# Fitting a nanobody to a helical surface of tryptophan synthase

A protein surface that mixes charged side chains with a few exposed leucines poses an awkward problem. A binder gains by covering the oily groups, but must compensate any polar neighbours that it cuts off from water. The nanobody here faced such a site, a largely helical patch on tryptophan synthase from Hippea. All structures and outcomes below came from computer prediction rather than measurement, and real binding may differ.

Target sequence: MCRIGIYLVCNYPNRDRFLDAVEMCNRYGIDFLEIGLPFSDPTADGDVIEKVSTETLKRYSMSDFLDSTRLTRQLFKGKLYIMTYANIVFSYGIDKFACDLGFIDGLILADVPYREANRFKKPLSKKGIGFVHFATPESRQKELERLKKDANDFIYFVSIRGTTGGRFHLDDETKEKLAYLKGAKHGVILGFGIRNRSDIEKACRYADGVVIGTAAVEAVNGNFEAFLLSLKG

Starting nanobody: QVQLVESGGGLVQAGGSLRLSCTASGRTFGIKVMAWFRQAPGKEREFLATVRVEDGDTYYMDSVKGRFTISRDKGKNTVYLQMDSLKPEDTAVYYCTAVRIGGGKTLYWGQGTQVTVSS

Modelled complex:
């Protein structure tokens, strides 16, 4: 019922550990993966993920990341998402990107608002690739109505006013917007503040699933199997 | 550890065919995926095709789809690349890879085998 997703940075901490982590996610029944392609420009990424991305770019090329993504598809049977930025897709060519990565289930572009999404959605849709739209606590009701009507993949609920000090919390405004979105065709996935099973249980009262980001990126450099086990109920 | 040994490379005329093989030895239990890459002089390494060991599911890049066929011999830890309708542009060193789970090191590479397609 409630979907659990894991965010990993492609080839972090190295290709061997990354591929091993992907296969563990498959074995432990993770519902979907988000694979972040490392990127060098200032972004909306948190400090941990930005640091990791910079480190990884010293070792691997874009070609290396795409190769690992192809191997990931063969190791992981759940839904597979790529998370990246608009200029990477533009530099590659939108149609070429959709063609070469036609095996993924969806694309997450961290810097593309709803209004600018159509140029990406059409080429992706031709290859059966979903486009993930964002919602926030600041989203207005009319925006949420449009997302609920137009989304062809899950709605990614994110917040810049997420947890501080590592504690997951949902205010009443956020709960109301999540409750409204929960009826969306492909569901609403909460993408901030989730670190452990207790957080998952709280979030699943209001969302159709969660993505574990920073905590997963930290765990992959240690005992990732124990981390995944700790998430199961 | 896993050792991968490619064979079957050589010189062939355009339009011809070659069959590459790659045999895995050592700690081969836990191999989940086998794949072929190639690298032409002065170019980046190029992914070509994969096969999933569990069920034989395959994936091909468009550049070789329809001309190349990846397959495996389940009993012998061997993967093959049948290359038909070869073009001079297919000239490269061809590398076998394996993804093995459960031993620390995950991605293994062979030494490569040269394929040269003459016009």
């Amino acid at each position: 019922m409630c979907r659990i997703g894991i965010y990993l940075v492609c080839n972090y901490p190295n290709r061997d550990r990354f591929l091993d982590a992907v296969e563990m996610c498959n074995r432990y029944g993770i519902d979907f993966l988000e694979i972040g392609l490392p990127f060098s420009d200032p972004t909306a990424d948190g400090d941990v993920i930005e640091k990791v991305s910079t480190e990884t770019l010293k070792r691997y090329s874009m070609s290396d990341f795409l190769d690992s993504t192809r191997l990931t598809r063969q190791l992981f049977k759940g839904k597979l998402y790529i998370m990246t930025y608009a200029n990477i897709v533009f530099s590659y060519g939108i149609d070429k990107f959709a063609c070469d990565l036609g095996f993924i289930d969806g694309l997450i572009l961290a810097d593309v608002p709803y209004r600018e999404a159509n140029r990406f959605k059409k080429p992706l849709s031709k290859k059966g690739i979903g486009f993930v739209h964002f919602a926030t606590p600041e989203s207005r009701q009319k925006e949420l109505e449009r997302l609920k009507k137009d989304a062809n993949d899950f709605i990614y609920f994110v917040s810049i006013r997420g947890t501080t000090g590592g504690r997951f919390h949902l205010d009443d405004e956020t709960k109301e917007k999540l409750a409204y979105l929960k009826g969306a065709k492909h569901g609403v996935i909460l993408g901030f503040g989730i670190r452990n099973r207790s957080d998952i249980e709280k979030a699943c009262r209001y969302a159709d699933g969660v993505v574990i980001g920073t905590a997963a990126v930290e765990a992959v450099n240690g005992n990732f199997e124990a981390f995944l086990l700790s998430l199961k109920g | 550890q896993v050792q991968l040994v490619e064979s079957g490379g050589g010189l062939v005329q355009a339009g011809g065919s070659l069959r590459l093989s790659c045999t895995a030895s050592g700690r081969t239990f836990g191999i989940k995926v086998m794949a072929w890459f190639r690298q032409a002089p002065g170019k980046e390494r190029e992914f070509l095709a994969t096969v999933r060991v569990e069920d034989g599911d395959t994936y091909y890049m468009d550049s070789v789809k329809g001309r190349f066929t990846i397959s495996r011999d389940k009993g012998k830890n061997t993967v093959y690349l049948q290359m038909d309708s070869l073009k001079p542009e297919d000239t490269a060193v061809y590398y076998c890879t394996a993804v093995r789970i459960g031993g620390g090191k995950t991605l293994y590479w062979g030494q490569g085998t040269q394929v040269t397609v003459s016009s």

Residues are numbered sequentially along each chain, without an antibody numbering scheme. In the starting model, the nanobody's first two binding loops, CDR1 and CDR2, gathered around target Gln74, Leu75 and Lys77. The third, CDR3, reached from target Leu71 to Asp16, while the supporting framework lay against target Asp67 and Arg70. Each candidate was made from and compared with the current lead, initially this starting design.

1. The first candidate put valine in place of Ile101, a CDR3 residue resting against target Glu23. The mutation was predicted to be tolerated, with no real gain, and the lead stayed. Valine still reached Glu23, suggesting that isoleucine's extra carbon contributed little.

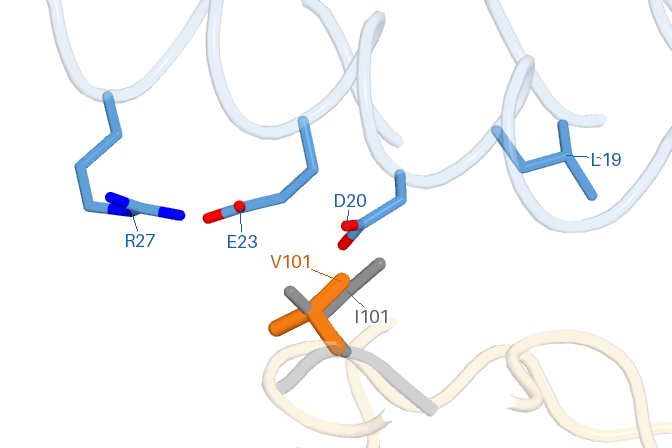
Valine (orange) in place of Ile101 (gray), with target Leu19, Asp20, Glu23 and Arg27 in blue. Each close-up shows one of several predicted models, with close polar atoms joined by dashes; the description keeps to bonds found in a majority of the models.

2. Next came proline in place of Thr50, methionine in place of Val99 and leucine in place of Ile101. Thr50 in CDR2 had hydrogen-bonded to target Gln74, while the CDR3 pair had touched target Leu71, Leu75 and Glu23. Predicted affinity fell sharply, and the set was dropped. No reliable bound arrangement emerged. Proline may have distorted its strand, but the three effects could not be separated.

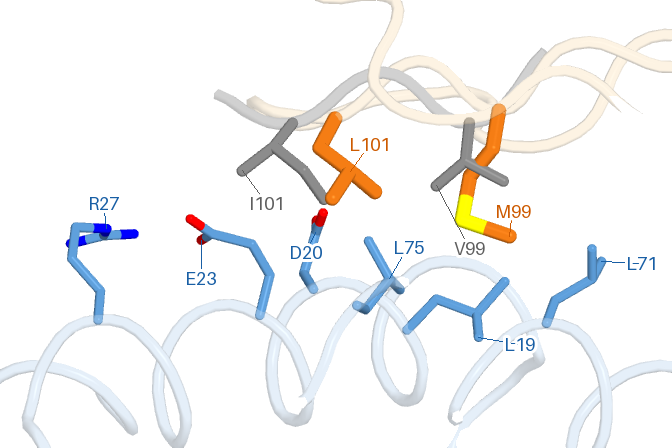
Leucine in place of Ile101 and methionine in place of Val99, near target Glu23, Leu71 and Leu75.

3. In CDR1, aspartate went in place of Phe29, which had no consistent contact with the target. Predicted binding hardly moved, leaving the lead as it was. Aspartate also stayed clear of the target, probably explaining why so drastic a chemical change mattered little. Elsewhere, nanobody Arg52 settled against target Gln74.

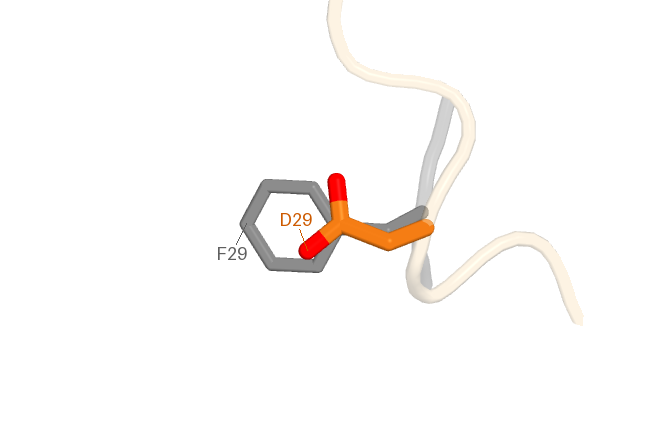
Aspartate in place of Phe29, with no target residue near enough to draw.

4. Tyrosine in place of Val33 enlarged a CDR1 side chain lying against target Gln74 and Leu75. This candidate was expected to be a much weaker binder and was set aside. It could not be placed on the target with confidence, perhaps because the ring overfilled a space suited to valine.

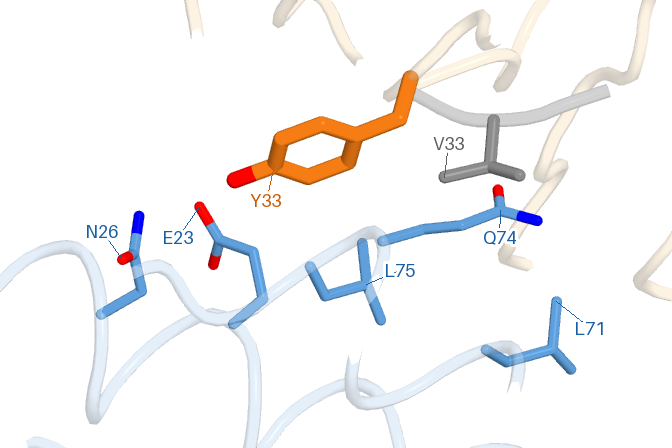
Tyrosine in place of Val33, beside target Leu71, Gln74 and Leu75.

5. Lysine in place of Thr50 changed the CDR2 residue that both touched and hydrogen-bonded to target Gln74. The mutation was predicted to be severely damaging and was not kept. The model gave no dependable complex. A long, positive side chain plausibly fitted poorly so close to target Arg70 and Arg73.

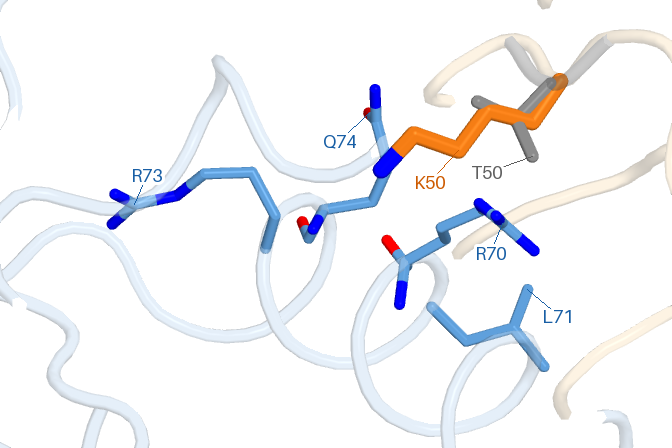
Lysine in place of Thr50, overlaid on the earlier design's pose, with target Arg70, Leu71, Arg73 and Gln74.

6. Glutamate in place of Arg52 reversed the charge of a CDR2 residue that hydrogen-bonded to the backbone of target Gln74. It was predicted to weaken binding greatly, so arginine stayed. The candidate's position on the target was uncertain, but chemistry offered a likely reason: arginine can donate a hydrogen bond to a backbone carbonyl, whereas charged glutamate cannot.

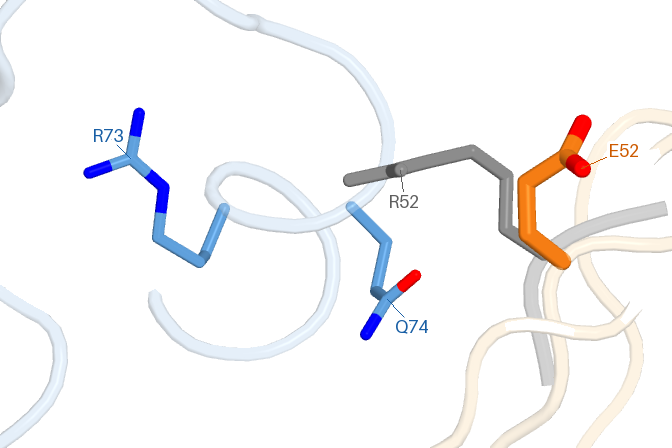
Glutamate in place of Arg52, overlaid on the earlier design's pose, beside target Arg73 and Gln74.

7. Another candidate carried histidine in place of Thr50, the hydrogen-bonding partner of target Gln74. Predicted affinity dropped steeply, and the lead was unchanged. Histidine touched Gln74 without bonding to it. Nanobody Met61 lost its contact with target Arg70, although nanobody Thr106 gained a hydrogen bond to target Asp16. Together with the lysine result, this suggested little room for bulk at position 50.

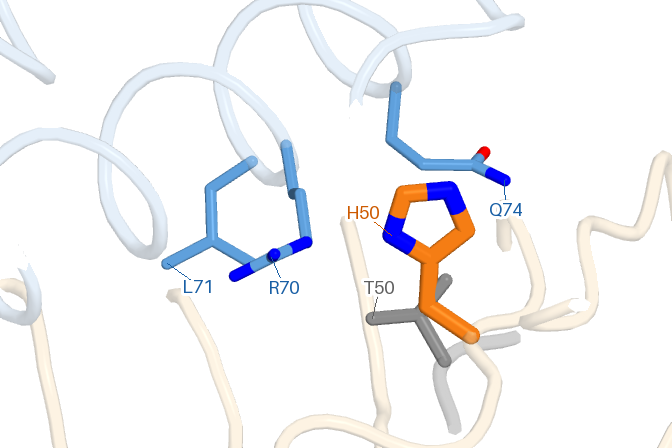
Histidine in place of Thr50, with target Arg70, Leu71 and Gln74.

8. Three CDR3 neighbours changed together: serine in place of Gly104, glutamate in place of Lys105 and leucine in place of Thr106. The first two had only grazed target Asp16, while Thr106 had hydrogen-bonded to it and touched target Leu19. The combination was predicted to be highly damaging and went no further. No trustworthy binding geometry was found. Repulsion between the new glutamate and Asp16 was one possible cause, though no mutation was tested alone.

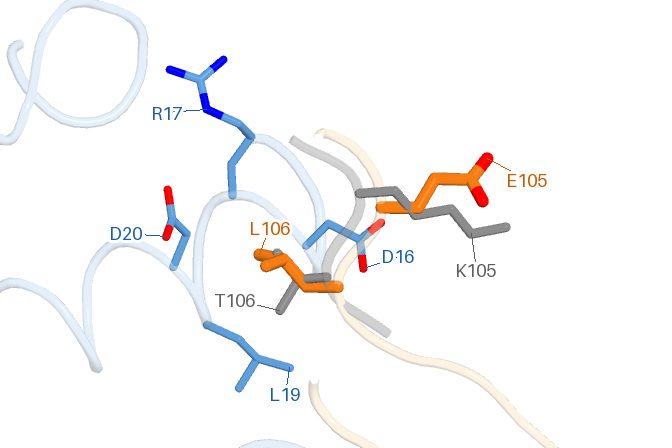
Leucine in place of Thr106 and glutamate in place of Lys105, near target Asp16, Arg17, Leu19 and Asp20.

9. Proline went in place of Thr106, whose backbone hydrogen-bonded to target Asp16. The result was expected to be a weaker binder and was not adopted. The nanobody sat differently, and proline made no lasting target contact. Proline lacks a backbone NH and restricts loop shape, either of which could have undone the pairing with Asp16.

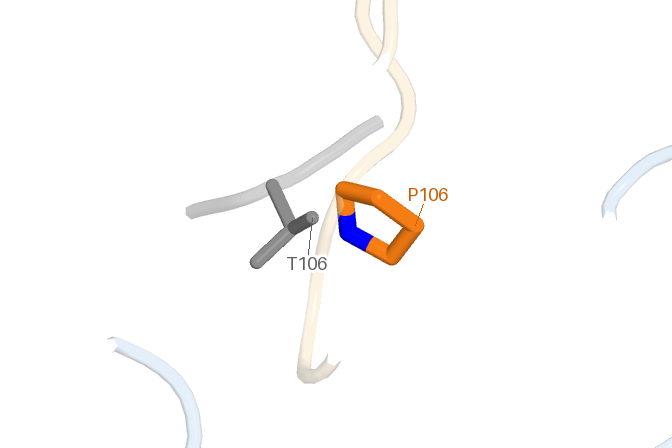
Proline in place of Thr106, with the earlier binder overlaid on the candidate's pose and no target residue near enough to draw.

10. This candidate combined alanine in place of Lys32, arginine in place of Asp57 and alanine in place of Thr106, one in each loop. Lys32 had leaned on target Leu75, Asp57 had brushed target Gln74, and Thr106 had engaged target Asp16 and Leu19. Predicted affinity rose, and all three mutations entered the current lead. Ala32 only skimmed Leu75, while Ala106 kept the backbone hydrogen bond to Asp16, which nanobody Lys105 now also touched. Arg57 bonded through its backbone to Gln74, despite lying near the similarly charged target Arg73, and nanobody Arg52 also pressed against Gln74. A closer fit around that glutamine may have helped, but no single mutation could be credited.

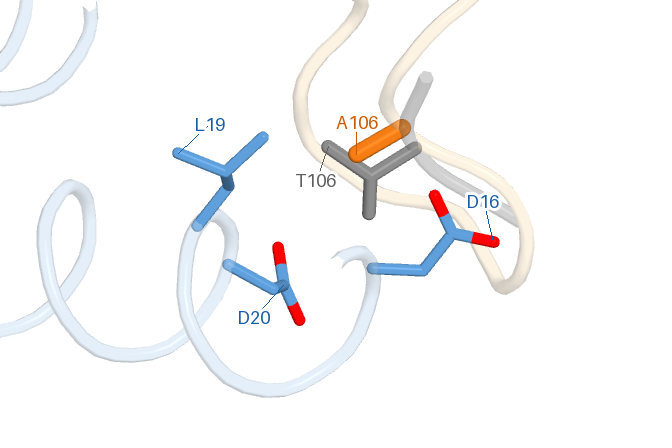
Alanine in place of Thr106, with target Asp16, Leu19 and Asp20.

11. Tryptophan in place of Ala35 in CDR1 came with valine in place of Ile101 and glutamate in place of Leu107 in CDR3. Ala35 had scarcely reached target Leu71, Ile101 had met target Glu23, and Leu107 had touched target Arg15 and Leu71 while its backbone bonded to target Asp16. The trio was predicted to weaken binding drastically and was discarded. The nanobody moved to another patch, with Trp35 near target Val112, Val101 near target Ala110 and Glu107 near target Tyr114. Since valine alone had been tolerated, the added bulk or charge seemed the likelier cause.

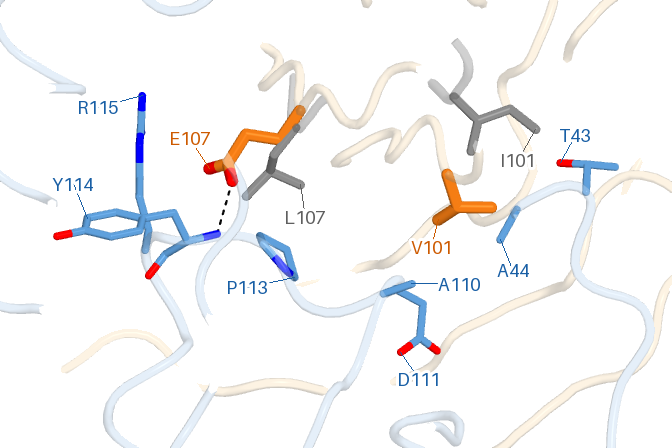
Glutamate in place of Leu107 and valine in place of Ile101, with the earlier binder overlaid on the candidate's pose near target Ala44, Ala110, Asp111, Pro113 and Tyr114.

12. Glycine in place of Ala106 removed the methyl group from a residue that lay against target Asp16 and bonded to it through the backbone. A large fall in predicted affinity followed, so alanine remained. Glycine made only glancing contact with Asp16, and nanobody Lys105 lost its hold there too. Extra flexibility probably left the loop less able to keep its backbone in position.

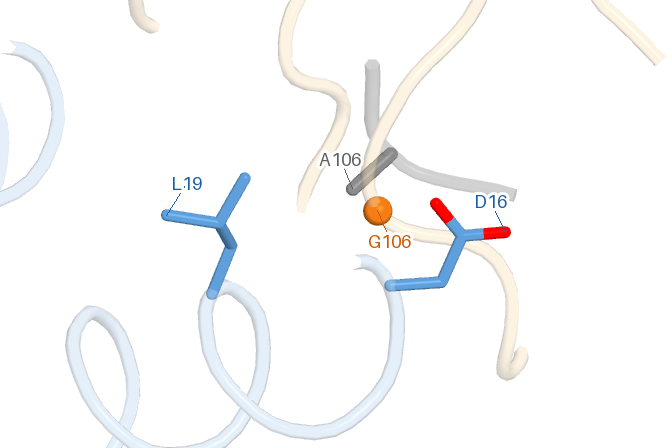
Glycine in place of Ala106, beside target Asp16 and Leu19.

13. In CDR2, leucine went in place of Tyr59, which had rested on target Phe103. The mutation was predicted to be advantageous, and this candidate became the current lead. Leucine retained Phe103 and also touched target Arg70. Its branched, nonpolar side chain may have nestled better between the phenyl ring and arginine's hydrocarbon stem.

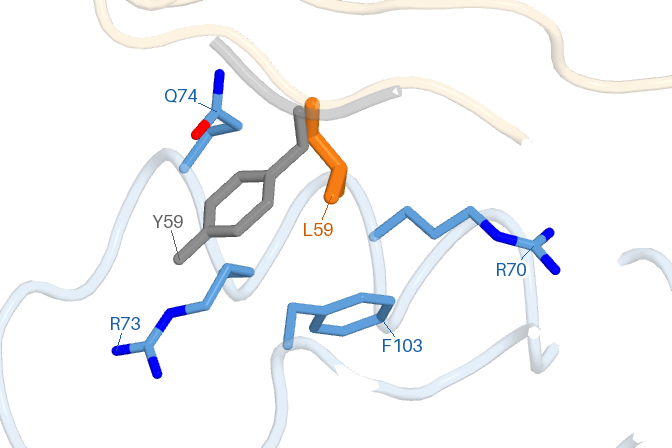
Leucine in place of Tyr59, with target Arg70, Arg73, Gln74 and Phe103.

14. Three rings arrived together: tryptophan in place of Glu54, phenylalanine in place of Val99 and histidine in place of Ile101. Glu54 in CDR2 had formed a salt bridge with target Lys77, Val99 had covered target Leu71 and Leu75, and Ile101 had touched target Glu23. Expected to be a far weaker binder, the candidate was passed over. Trp54 touched Lys77 without pairing charges, and nanobody Arg52 lost contact with that lysine. Phe99 kept Leu75 but traded Leu71 for target Leu19 and Glu23, while His101 stayed on Glu23. The lost salt bridge or crowding in CDR3 may have outweighed new contacts elsewhere, including a hydrogen bond from nanobody Arg45 to target Ser63.

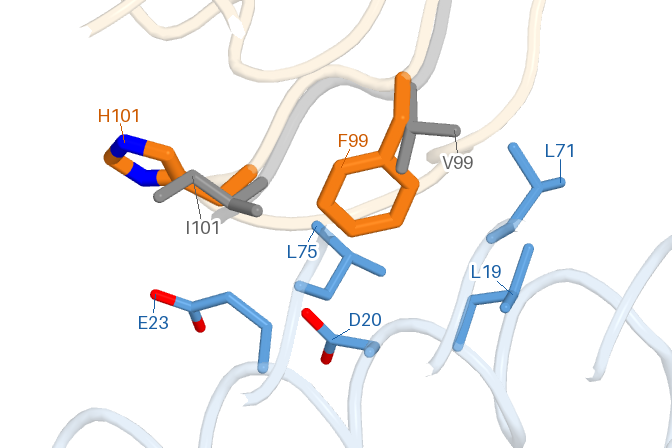
Phenylalanine in place of Val99 and histidine in place of Ile101, near target Leu19, Glu23, Leu71 and Leu75.

15. Valine in place of Ala35 was combined with aspartate in place of Glu54 and glutamine in place of Thr58. Ala35 had no persistent contact in this lead, while in CDR2 Glu54 had paired with target Lys77 and Thr58 had grazed target Gln74. The set was predicted to be tolerated but did not displace the lead. Val35 lightly touched target Leu71, Gln58 made no regular contact, and Asp54 preserved the salt bridge, though positive nanobody Arg52 now lay near Lys77. CDR3 added contacts with target Leu19 and Leu75. Keeping the charge pair may have helped preserve the fit.

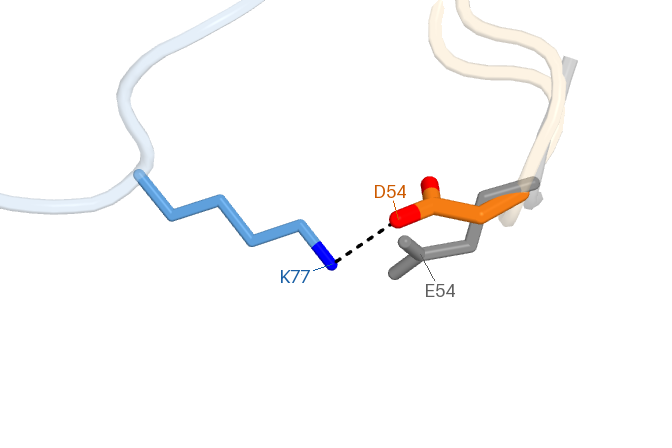
Aspartate in place of Glu54, beside target Lys77.

The best design overall was candidate 13, with alanine in place of Lys32, arginine in place of Asp57, leucine in place of Tyr59 and alanine in place of Thr106. It was expected to be a much stronger binder than the starting nanobody, and its interface was modelled with confidence.

Final nanobody: QVQLVESGGGLVQAGGSLRLSCTASGRTFGIAVMAWFRQAPGKEREFLATVRVEDGRTLYMDSVKGRFTISRDKGKNTVYLQMDSLKPEDTAVYYCTAVRIGGGKALYWGQGTQVTVSS

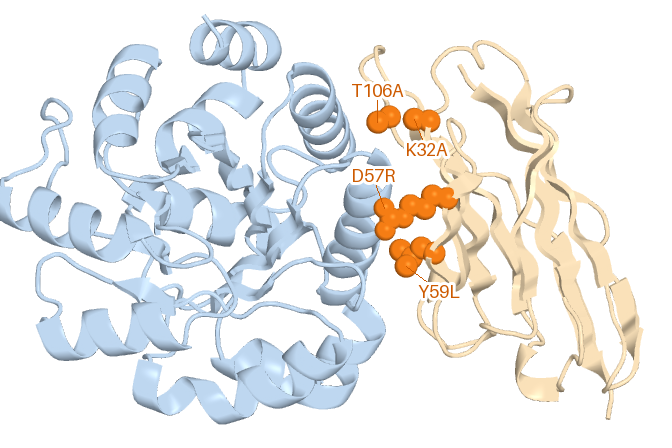
The whole final complex, with the target pale blue, the nanobody pale orange and the side chains that differ from the start as orange spheres.

Against this target, the predictions favored surrounding Gln74 with compact nanobody side chains at positions 33 and 50, a hydrogen-bond donor such as arginine at 52, and the backbone of 57. They favored leucine at 59 against target Arg70 and Phe103, and were consistent with an acid at 54 facing target Lys77. Modest aliphatic residues suited position 99, over target Leu71 and Leu75, and position 101, beside target Glu23. Framework Phe37, Phe47 and Met61 covered target Asp67 and Arg70 but were never varied.

At target Asp16, the predictions favored backbone hydrogen bonds from nanobody positions 106 and 107, with alanine or threonine at 106 and leucine retained at 107. They disfavored glycine or proline at 106, bulk at 33 or 50, and charge reversal at 52. Large rings at 35, 54 or 99 and acids at 105 or 107 also looked risky, although that evidence came only from combined mutations.